# Designing a nanobody against nitrogen regulatory protein P-II

The target is bacterial nitrogen regulatory protein P-II, a signalling protein that helps control nitrogen metabolism.

Target sequence: MAEMQMVLIVCDAGVTARVTEIINEAGAPGYTVLHDATGKGESGPRENTPIWPGLNSVILCAVPADCVPNIREGLDALRKQRSARHLPLKMFVWALEEAH

Starting nanobody (VHH) sequence: QVQLQESGGGLVQAGGSLRLSCAASGSISYSALTGWYRQAPGKQRELLASITNRGRIFYADSVKDRFTISRDNAKNTVYLQINSLKPEDTAVYYCNSIYFIGPTGAERYWGQGTQVTVSS

Backbone model:
């Protein structure tokens, strides 16, 4: 059994398609997207209102640990694009229990 | 079942190059991910490079400018070109392929390893 990890990505809704493409290219078997997520970051609230504009997407995928470097590198490349520099793009990774 | 066979290791002078091969047999379908690892005596096994079924490539920082991973789909073979070799690259080199068996499960296959020894 390969060691499985959960990858959670919080990103600006506008880059969701780019993020899911990165996940697929990294060899993930699938993912789940939670659209229209609200929250707060260093730039303030994101609630898609005139006062707190913008929404996030939350993307979850379970992948072998070996896929994580590919995902990380793809997200790093996305961050280097200046059009995405000011947008939320965070990745969290944790081990999954071997619970079969 | 999948079987992986490494080849191409050996003794080489510092500054030299080798091309390692990982040939897969058994299953014809491509793995989700194939990676090259190495393990030196007394050290943990480390990931060097990987290539996915979609062709995305990763390199560890320690080898980024010296190693090149590639795939020949017709031969079901993944290569690792290792250049500018240093004595600290001495290790057993292993390939590893991962196949998914569901949305949260995967099977891992290792080769037996090929020794690379770099002399000064």
């Amino acid at each position: 059994m390969a060691e499985m990890q959960m990858v959670l990505i919080v990103c600006d809704a506008g880059v969701t398609a780019r993020v899911t493409e990165i996940i697929n290219e990294a060899g993930a078997p699938g993912y789940t997207v939670l659209h229209d997520a609200t929250g707060k970051g260093e730039s303030g609230p994101r609630e898609n209102t005139p006062i707190w504009p913008g929404l996030n997407s939350v993307i979850l995928c379970a992948v072998p640990a070996d896929c994580v470097p590919n995902i990380r590198e793809g997200l790093d490349a996305l961050r280097k694009q200046r059009s995405a520099r000011h947008l939320p793009l965070k990745m969290f990774v944790w081990a999954l229990e071997e619970a079969h | 079942q999948v079987q992986l066979q490494e080849s191409g290791g050996g003794l080489v002078q510092a500054g030299g190059s080798l091309r390692l091969s990982c040939a897969a047999s058994g299953s014809i379908s491509y793995s989700a991910l194939t990676g090259w690892y190495r393990q030196a005596p007394g050290k943990q096994r480390e990931l060097l490079a990987s290539i996915t079924n979609r062709g995305r490539i990763f390199y560890a920082d320690s080898v980024k400018d010296r190693f090149t991973i590639s795939r020949d789909n017709a031969k079901n073979t993944v290569y690792l070109q290792i250049n500018s070799l240093k004595p600290e690259d001495t290790a057993v080199y292993y390939c590893n392929s991962i196949y998914f068996i569901g949305p949260t499960g995967a099977e891992r296959y290792w080769g037996q390893g090929t020794q690379v020894t770099v002399s000064s």

The site on the target includes helical residues around Glu25 and from Asp66 to Gly74, a loop containing Pro29, strand residues such as Pro64, and the N terminus. Numbering is sequential along each chain and follows no antibody scheme. All structures and outcomes here are computed predictions, not laboratory measurements.

Each mutant is made from, and compared with, the template, meaning the best design so far. The first template is the starting nanobody, which has no reliable placement on the target.

## 1. Positions 52, 58 and 101

With threonine 52 to aspartate and phenylalanine 58 to leucine in CDR2, plus isoleucine 101 to valine in CDR3, the mutant comes out behind in the prediction. Neither design docks convincingly, so contacts cannot explain the difference. The template stays.

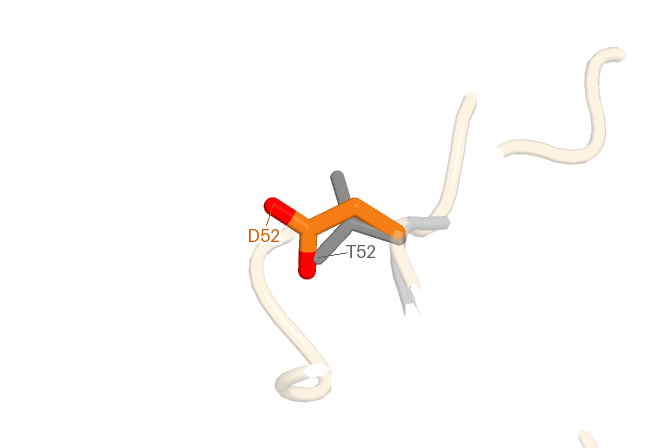
Threonine 52 to aspartate in an overlay, old side chain gray and new orange, with no target residue (blue in close-ups) near enough to draw. Only one of the repeated predictions is pictured each time, with dashes for its possible hydrogen bonds; the text counts only contacts that most of the models share.

## 2. Positions 54, 58 and 103

This mutant combines arginine 54 to lysine, phenylalanine 58 to tyrosine and proline 103 to arginine. The modelled interface improves, and it becomes the template. A defined pose emerges: in CDR2, Lys54 rests against target Glu25 and Tyr58 against target Pro69, while Arg103 in CDR3 grazes target Pro29. No single substitution can be credited.

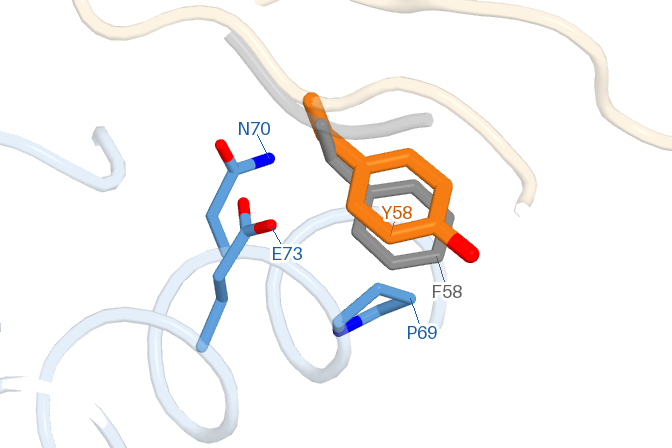
Phenylalanine 58 to tyrosine, with target Pro69, Asn70 and Glu73.

## 3. Position 57

Changing isoleucine 57 to leucine in CDR2 leaves predicted binding about the same, and the template stays. Both isomers only brush target Asn70 and Glu73, which suggests that their difference in branching matters little here.

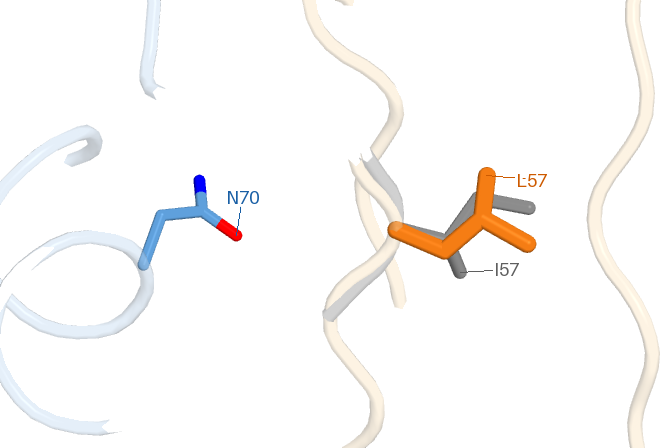
Isoleucine 57 to leucine, with target Asn70.

## 4. Positions 57 and 98

After isoleucine 57 to threonine and isoleucine 98 to valine, the modelled interface deteriorates, and both are dropped. The mutant has no dependable pose. In the template, Ile57 is peripheral, whereas Ile98 in CDR3 sits against target Pro64 and Asp66. The shorter valine may loosen that fit, although the threonine could also contribute.

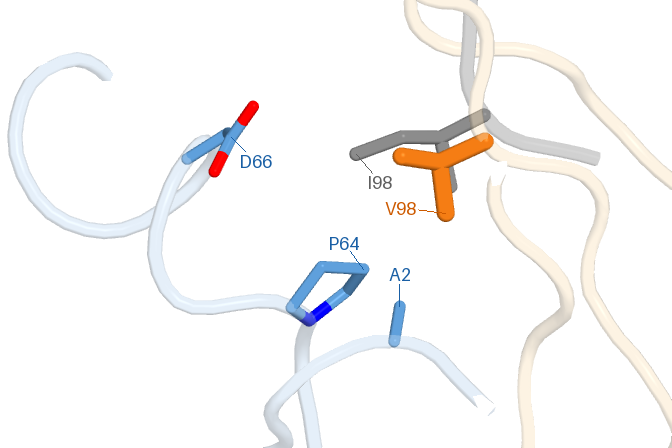
Isoleucine 98 to valine, with target Ala2, Pro64 and Asp66.

## 5. Positions 52, 100, 105 and 108

The substitutions are threonine 52 to serine and, in CDR3, phenylalanine 100 to alanine, glycine 105 to serine and arginine 108 to lysine. Predicted binding is stronger, and all are carried forward.

Binder Ser52 keeps the hydrogen bond to the backbone of target Glu25, and Lys108 keeps the salt bridge to target Asp66. Ala100 meets only target Pro29, where phenylalanine also reached Gly27, Ala28 and Pro64, and Ser105 makes light new contacts. Elsewhere, binder Leu47, Arg56 and Tyr58 gain contact with target Pro69, Ile22 and Asn70, respectively. Less bulk may let the nanobody settle more closely.

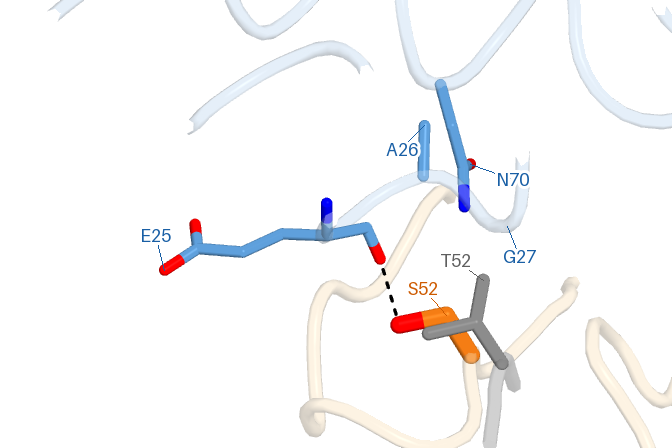
Threonine 52 to serine, with target Glu25, Ala26, Gly27 and Asn70.

## 6. Positions 58 and 103

Tyrosine 58 to phenylalanine with arginine 103 to proline comes out level in the prediction, so the template is retained. Either ring at 58 lies against target Pro69 and Asn70, suggesting that the hydroxyl is dispensable. Either residue at 103 only skims the area around target Pro29. Binder Arg56 also comes near the like-charged target Arg18.

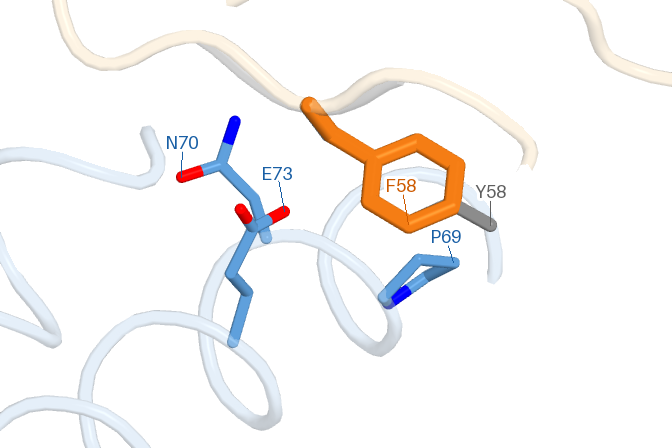
Tyrosine 58 to phenylalanine, with target Pro69, Asn70 and Glu73.

## 7. Position 32

With alanine 32 to isoleucine in CDR1, the modelled interface improves, giving a new template. Alanine contacts target Gly27, while isoleucine also reaches Pro64. The larger hydrophobic side chain probably fills space beside the proline ring. A hydrogen bond also appears between binder Thr104 and target Glu98.

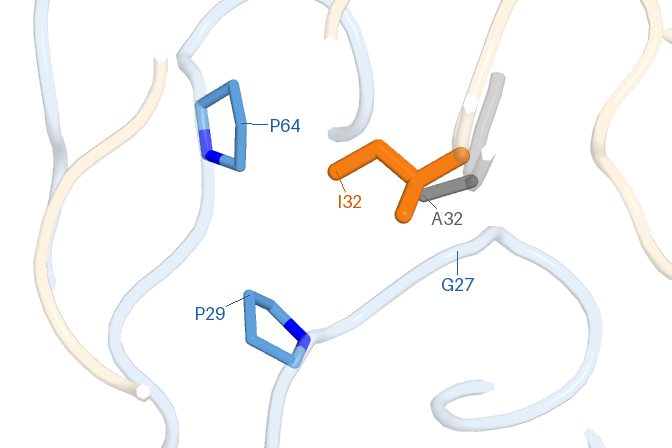
Alanine 32 to isoleucine, with target Gly27, Pro29 and Pro64.

## 8. Positions 54, 56, 58 and 108

This mutant carries lysine 54 to threonine, arginine 56 to leucine, tyrosine 58 to glutamate and lysine 108 to phenylalanine. Predicted binding is far weaker, and it is discarded. No reliable pose remains. In the template, Arg56 and Lys108 form salt bridges with target Glu25 and Asp66, respectively. Removing positive charges while adding a negative one probably suits this acidic surface poorly.

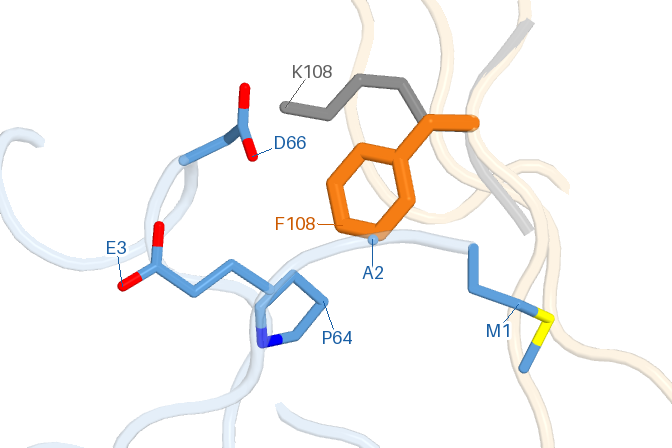
Lysine 108 to phenylalanine in an overlay, with target Ala2, Glu3, Pro64 and Asp66.

## 9. Positions 33, 50, 52 and 101

Together, leucine 33 to isoleucine, serine 50 to lysine, serine 52 to threonine and isoleucine 101 to threonine leave predicted binding essentially unchanged. None is kept.

Lys50 in CDR2 hydrogen bonds to target Asn70 and the Asp66 backbone, and binder Thr52 preserves the bond to the target Glu25 backbone. However, binder residue 33 and framework Tyr37 lose their contacts with target Asp66, Leu47 leaves target Pro69, and Arg56 loses its salt bridge. Gains and losses appear to cancel.

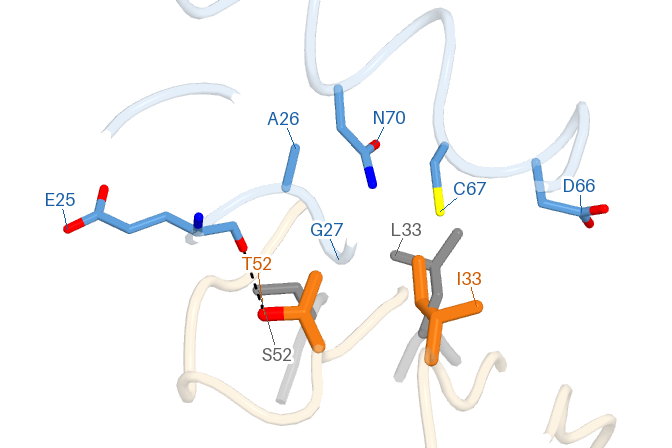
Serine 52 to threonine and leucine 33 to isoleucine, with target Glu25, Ala26, Asp66 and Cys67.

## 10. Positions 32, 56 and 100

Isoleucine 32 to leucine, arginine 56 to tryptophan and alanine 100 to aspartate put the mutant behind in the prediction, and the template stays. Binder Leu32 meets target Pro29 instead of Gly27 and Pro64. Trp56 extends to target Gly74 but cannot form the salt bridge with Glu25, and the charged Asp100 hardly reaches target Pro29. Any of these could account for the decline.

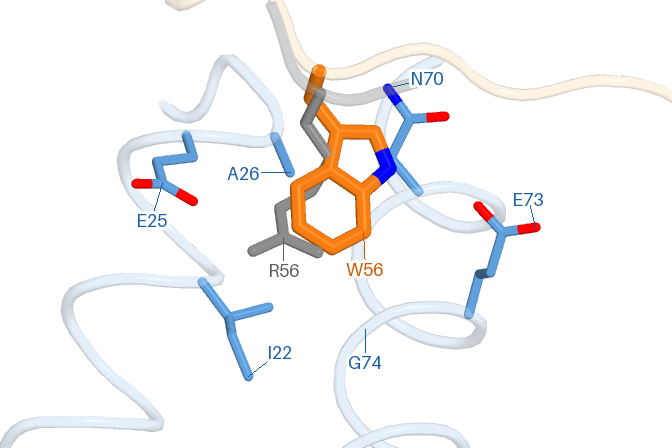
Arginine 56 to tryptophan, with target Glu25, Ala26, Asn70 and Gly74.

## 11. Positions 104 and 107

Threonine 104 to phenylalanine with glutamate 107 to asparagine, both in CDR3, comes out ahead in the prediction and becomes the template. The contacts do not readily explain this. Phe104 gives up the hydrogen bond to target Glu98 for glancing contact with Met4 and Ala62. Asn107 touches target Met1 more lightly than glutamate does, although binder Ile101 now rests against it. Shedding a negative charge near an acidic target may help.

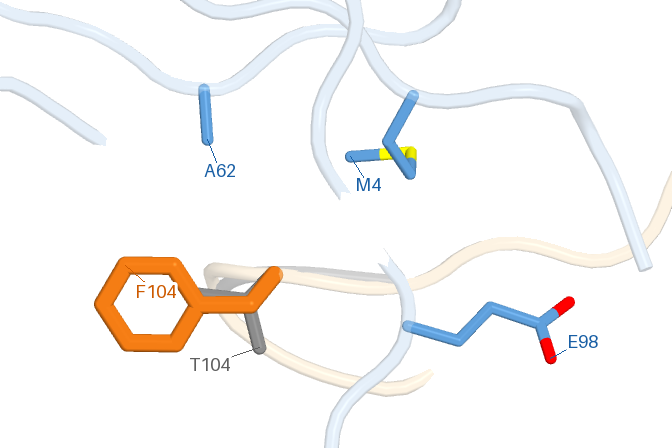
Threonine 104 to phenylalanine, with target Met4, Ala62 and Glu98.

## 12. Positions 54 and 58

With lysine 54 to phenylalanine and tyrosine 58 to methionine, the modelled interface deteriorates sharply, and neither is kept. Both positions retain their neighbours, and Phe54 adds target Asn24. Elsewhere, binder Ile32 loses target Pro64, Leu47 loses target Pro69, and Ser50 loses a hydrogen bond to target Asn70. Removing the charge at 54, the ring at 58, or both may shift how the nanobody sits.

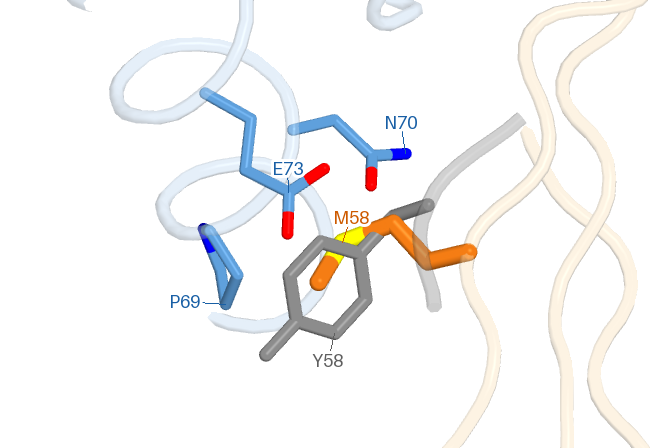
Tyrosine 58 to methionine, with target Pro69, Asn70 and Glu73.

## 13. Positions 31 and 34

Serine 31 to alanine and threonine 34 to leucine, in CDR1, make predicted binding stronger, and both enter the template. Neither position has a consistent target contact before or after, so the effect is probably indirect, perhaps through loop shape. Binder Ile32 gains target Pro29, Arg56 hydrogen bonds to target Asn70, and Arg103 bonds to the backbone of target Tyr31. Meanwhile, binder Ser50 loses its bond to target Asn70, and Arg56 leaves target Ala26.

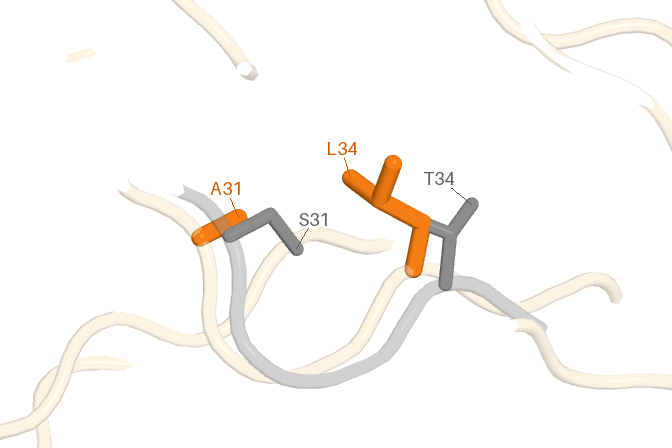
Serine 31 to alanine and threonine 34 to leucine, with no target residue near enough to draw.

## 14. Positions 52 and 103

Combining serine 52 to isoleucine with arginine 103 to lysine leaves the mutant far behind in the prediction. The template stays, and the mutant cannot be placed reliably. Isoleucine lacks a hydroxyl to bond with the target Glu25 backbone, and lysine may not reproduce arginine's hydrogen bonds to target Tyr31 and Thr32. The two effects cannot be separated.

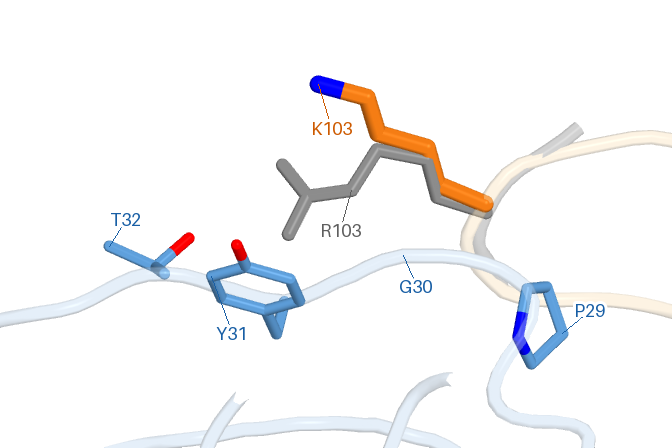
Arginine 103 to lysine, with target Pro29, Gly30, Tyr31 and Thr32.

## 15. Positions 58, 96 and 104

The substitutions are tyrosine 58 to glutamate, asparagine 96 to tyrosine and phenylalanine 104 to histidine. Predicted binding is much weaker, and all are dropped. With no trustworthy pose, only the template offers clues. Glutamate would replace a ring with a negative charge beside target Glu73, and a bulky tyrosine could disrupt the hydrogen bond from Asn96 in CDR3 to target Asp66.

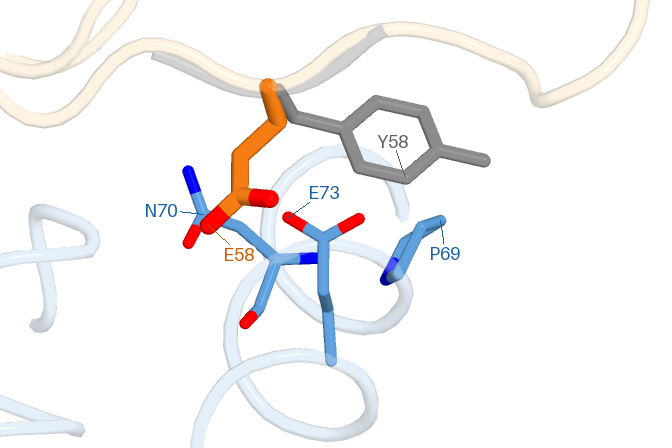
Tyrosine 58 to glutamate in an overlay, with target Pro69, Asn70 and Glu73.

## 16. Positions 52 and 103

After serine 52 to asparagine and arginine 103 to glycine, the modelled interface deteriorates severely, so the template is retained. The pose is again uncertain. Glycine has no side chain to reach target Tyr31 and Thr32, and asparagine, though polar, may fit poorly where serine meets the target backbone.

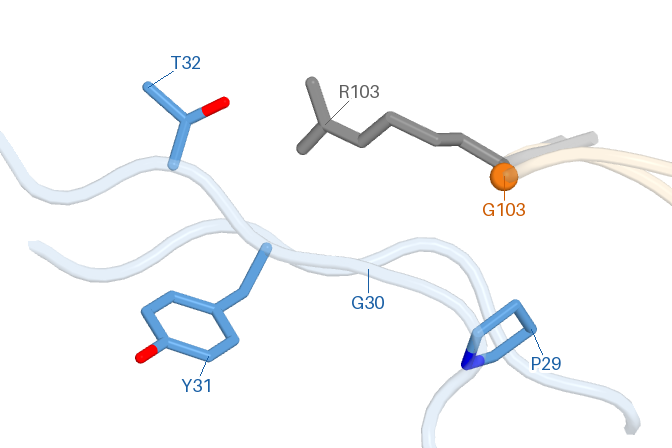
Arginine 103 to glycine, with target Pro29, Gly30, Tyr31 and Thr32.

## 17. Position 52

Serine 52 to aspartate alone makes predicted binding far weaker and is not kept. The defined pose disappears even with binder Arg103 intact, showing that position 52 is sensitive in itself. Aspartate normally cannot donate a side-chain hydrogen bond as serine does, and target Glu25 probably repels its charge.

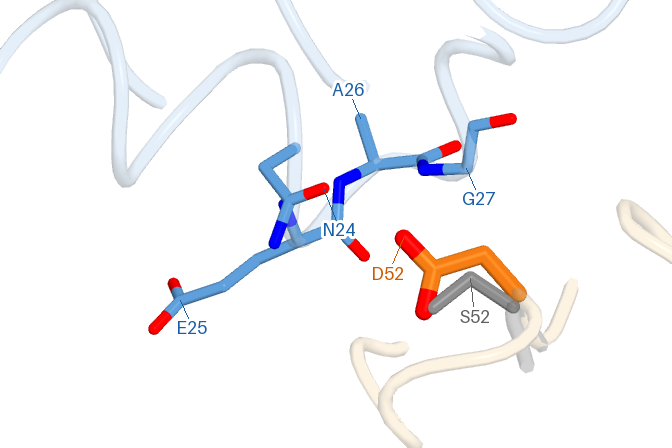
Serine 52 to aspartate in an overlay, with target Asn24, Glu25, Ala26 and Gly27.

## What this target wants from a binder

The best design overall is mutant 13, which comes out far ahead of the start in the prediction and has a confidently modelled interface.

Final sequence: QVQLQESGGGLVQAGGSLRLSCAASGSISYAILLGWYRQAPGKQRELLASISNKGRIYYADSVKDRFTISRDNAKNTVYLQINSLKPEDTAVYYCNSIYAIGRFSANKYWGQGTQVTVSS

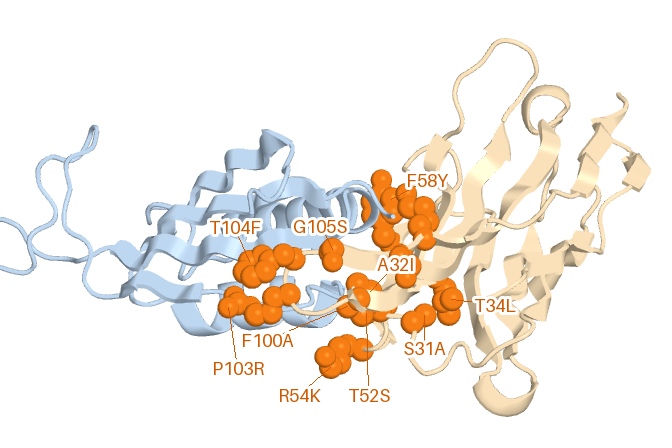
The final complex, target pale blue and binder pale orange, with side chains that differ from the start as orange spheres.

In CDR2, the predictions favor serine or threonine at 52 to bond with the target Glu25 backbone, positive side chains at 54 and 56 beside that glutamate, and an aromatic ring at 58 against target Pro69 and Asn70.

Around target Pro29 and Pro64 they favor fitted nonpolar residues: binder Ile32, Ile98 and a small Ala100. Only the isoleucine at 32 has its benefit isolated. Target Asp66 takes hydrogen bonds from binder Tyr37 and Asn96 and a salt bridge from Lys108, while binder Arg103 engages target Tyr31 and Thr32. Binder Ala31 and Leu34 are favored as a pair despite making no steady contact.

The predictions disfavor aspartate at 52 most clearly. Combined substitutions also argue against isoleucine or asparagine there, acidic residues at 58 or 100, losing the ring at 58, and removing the positive charges that face target Glu25 and Asp66.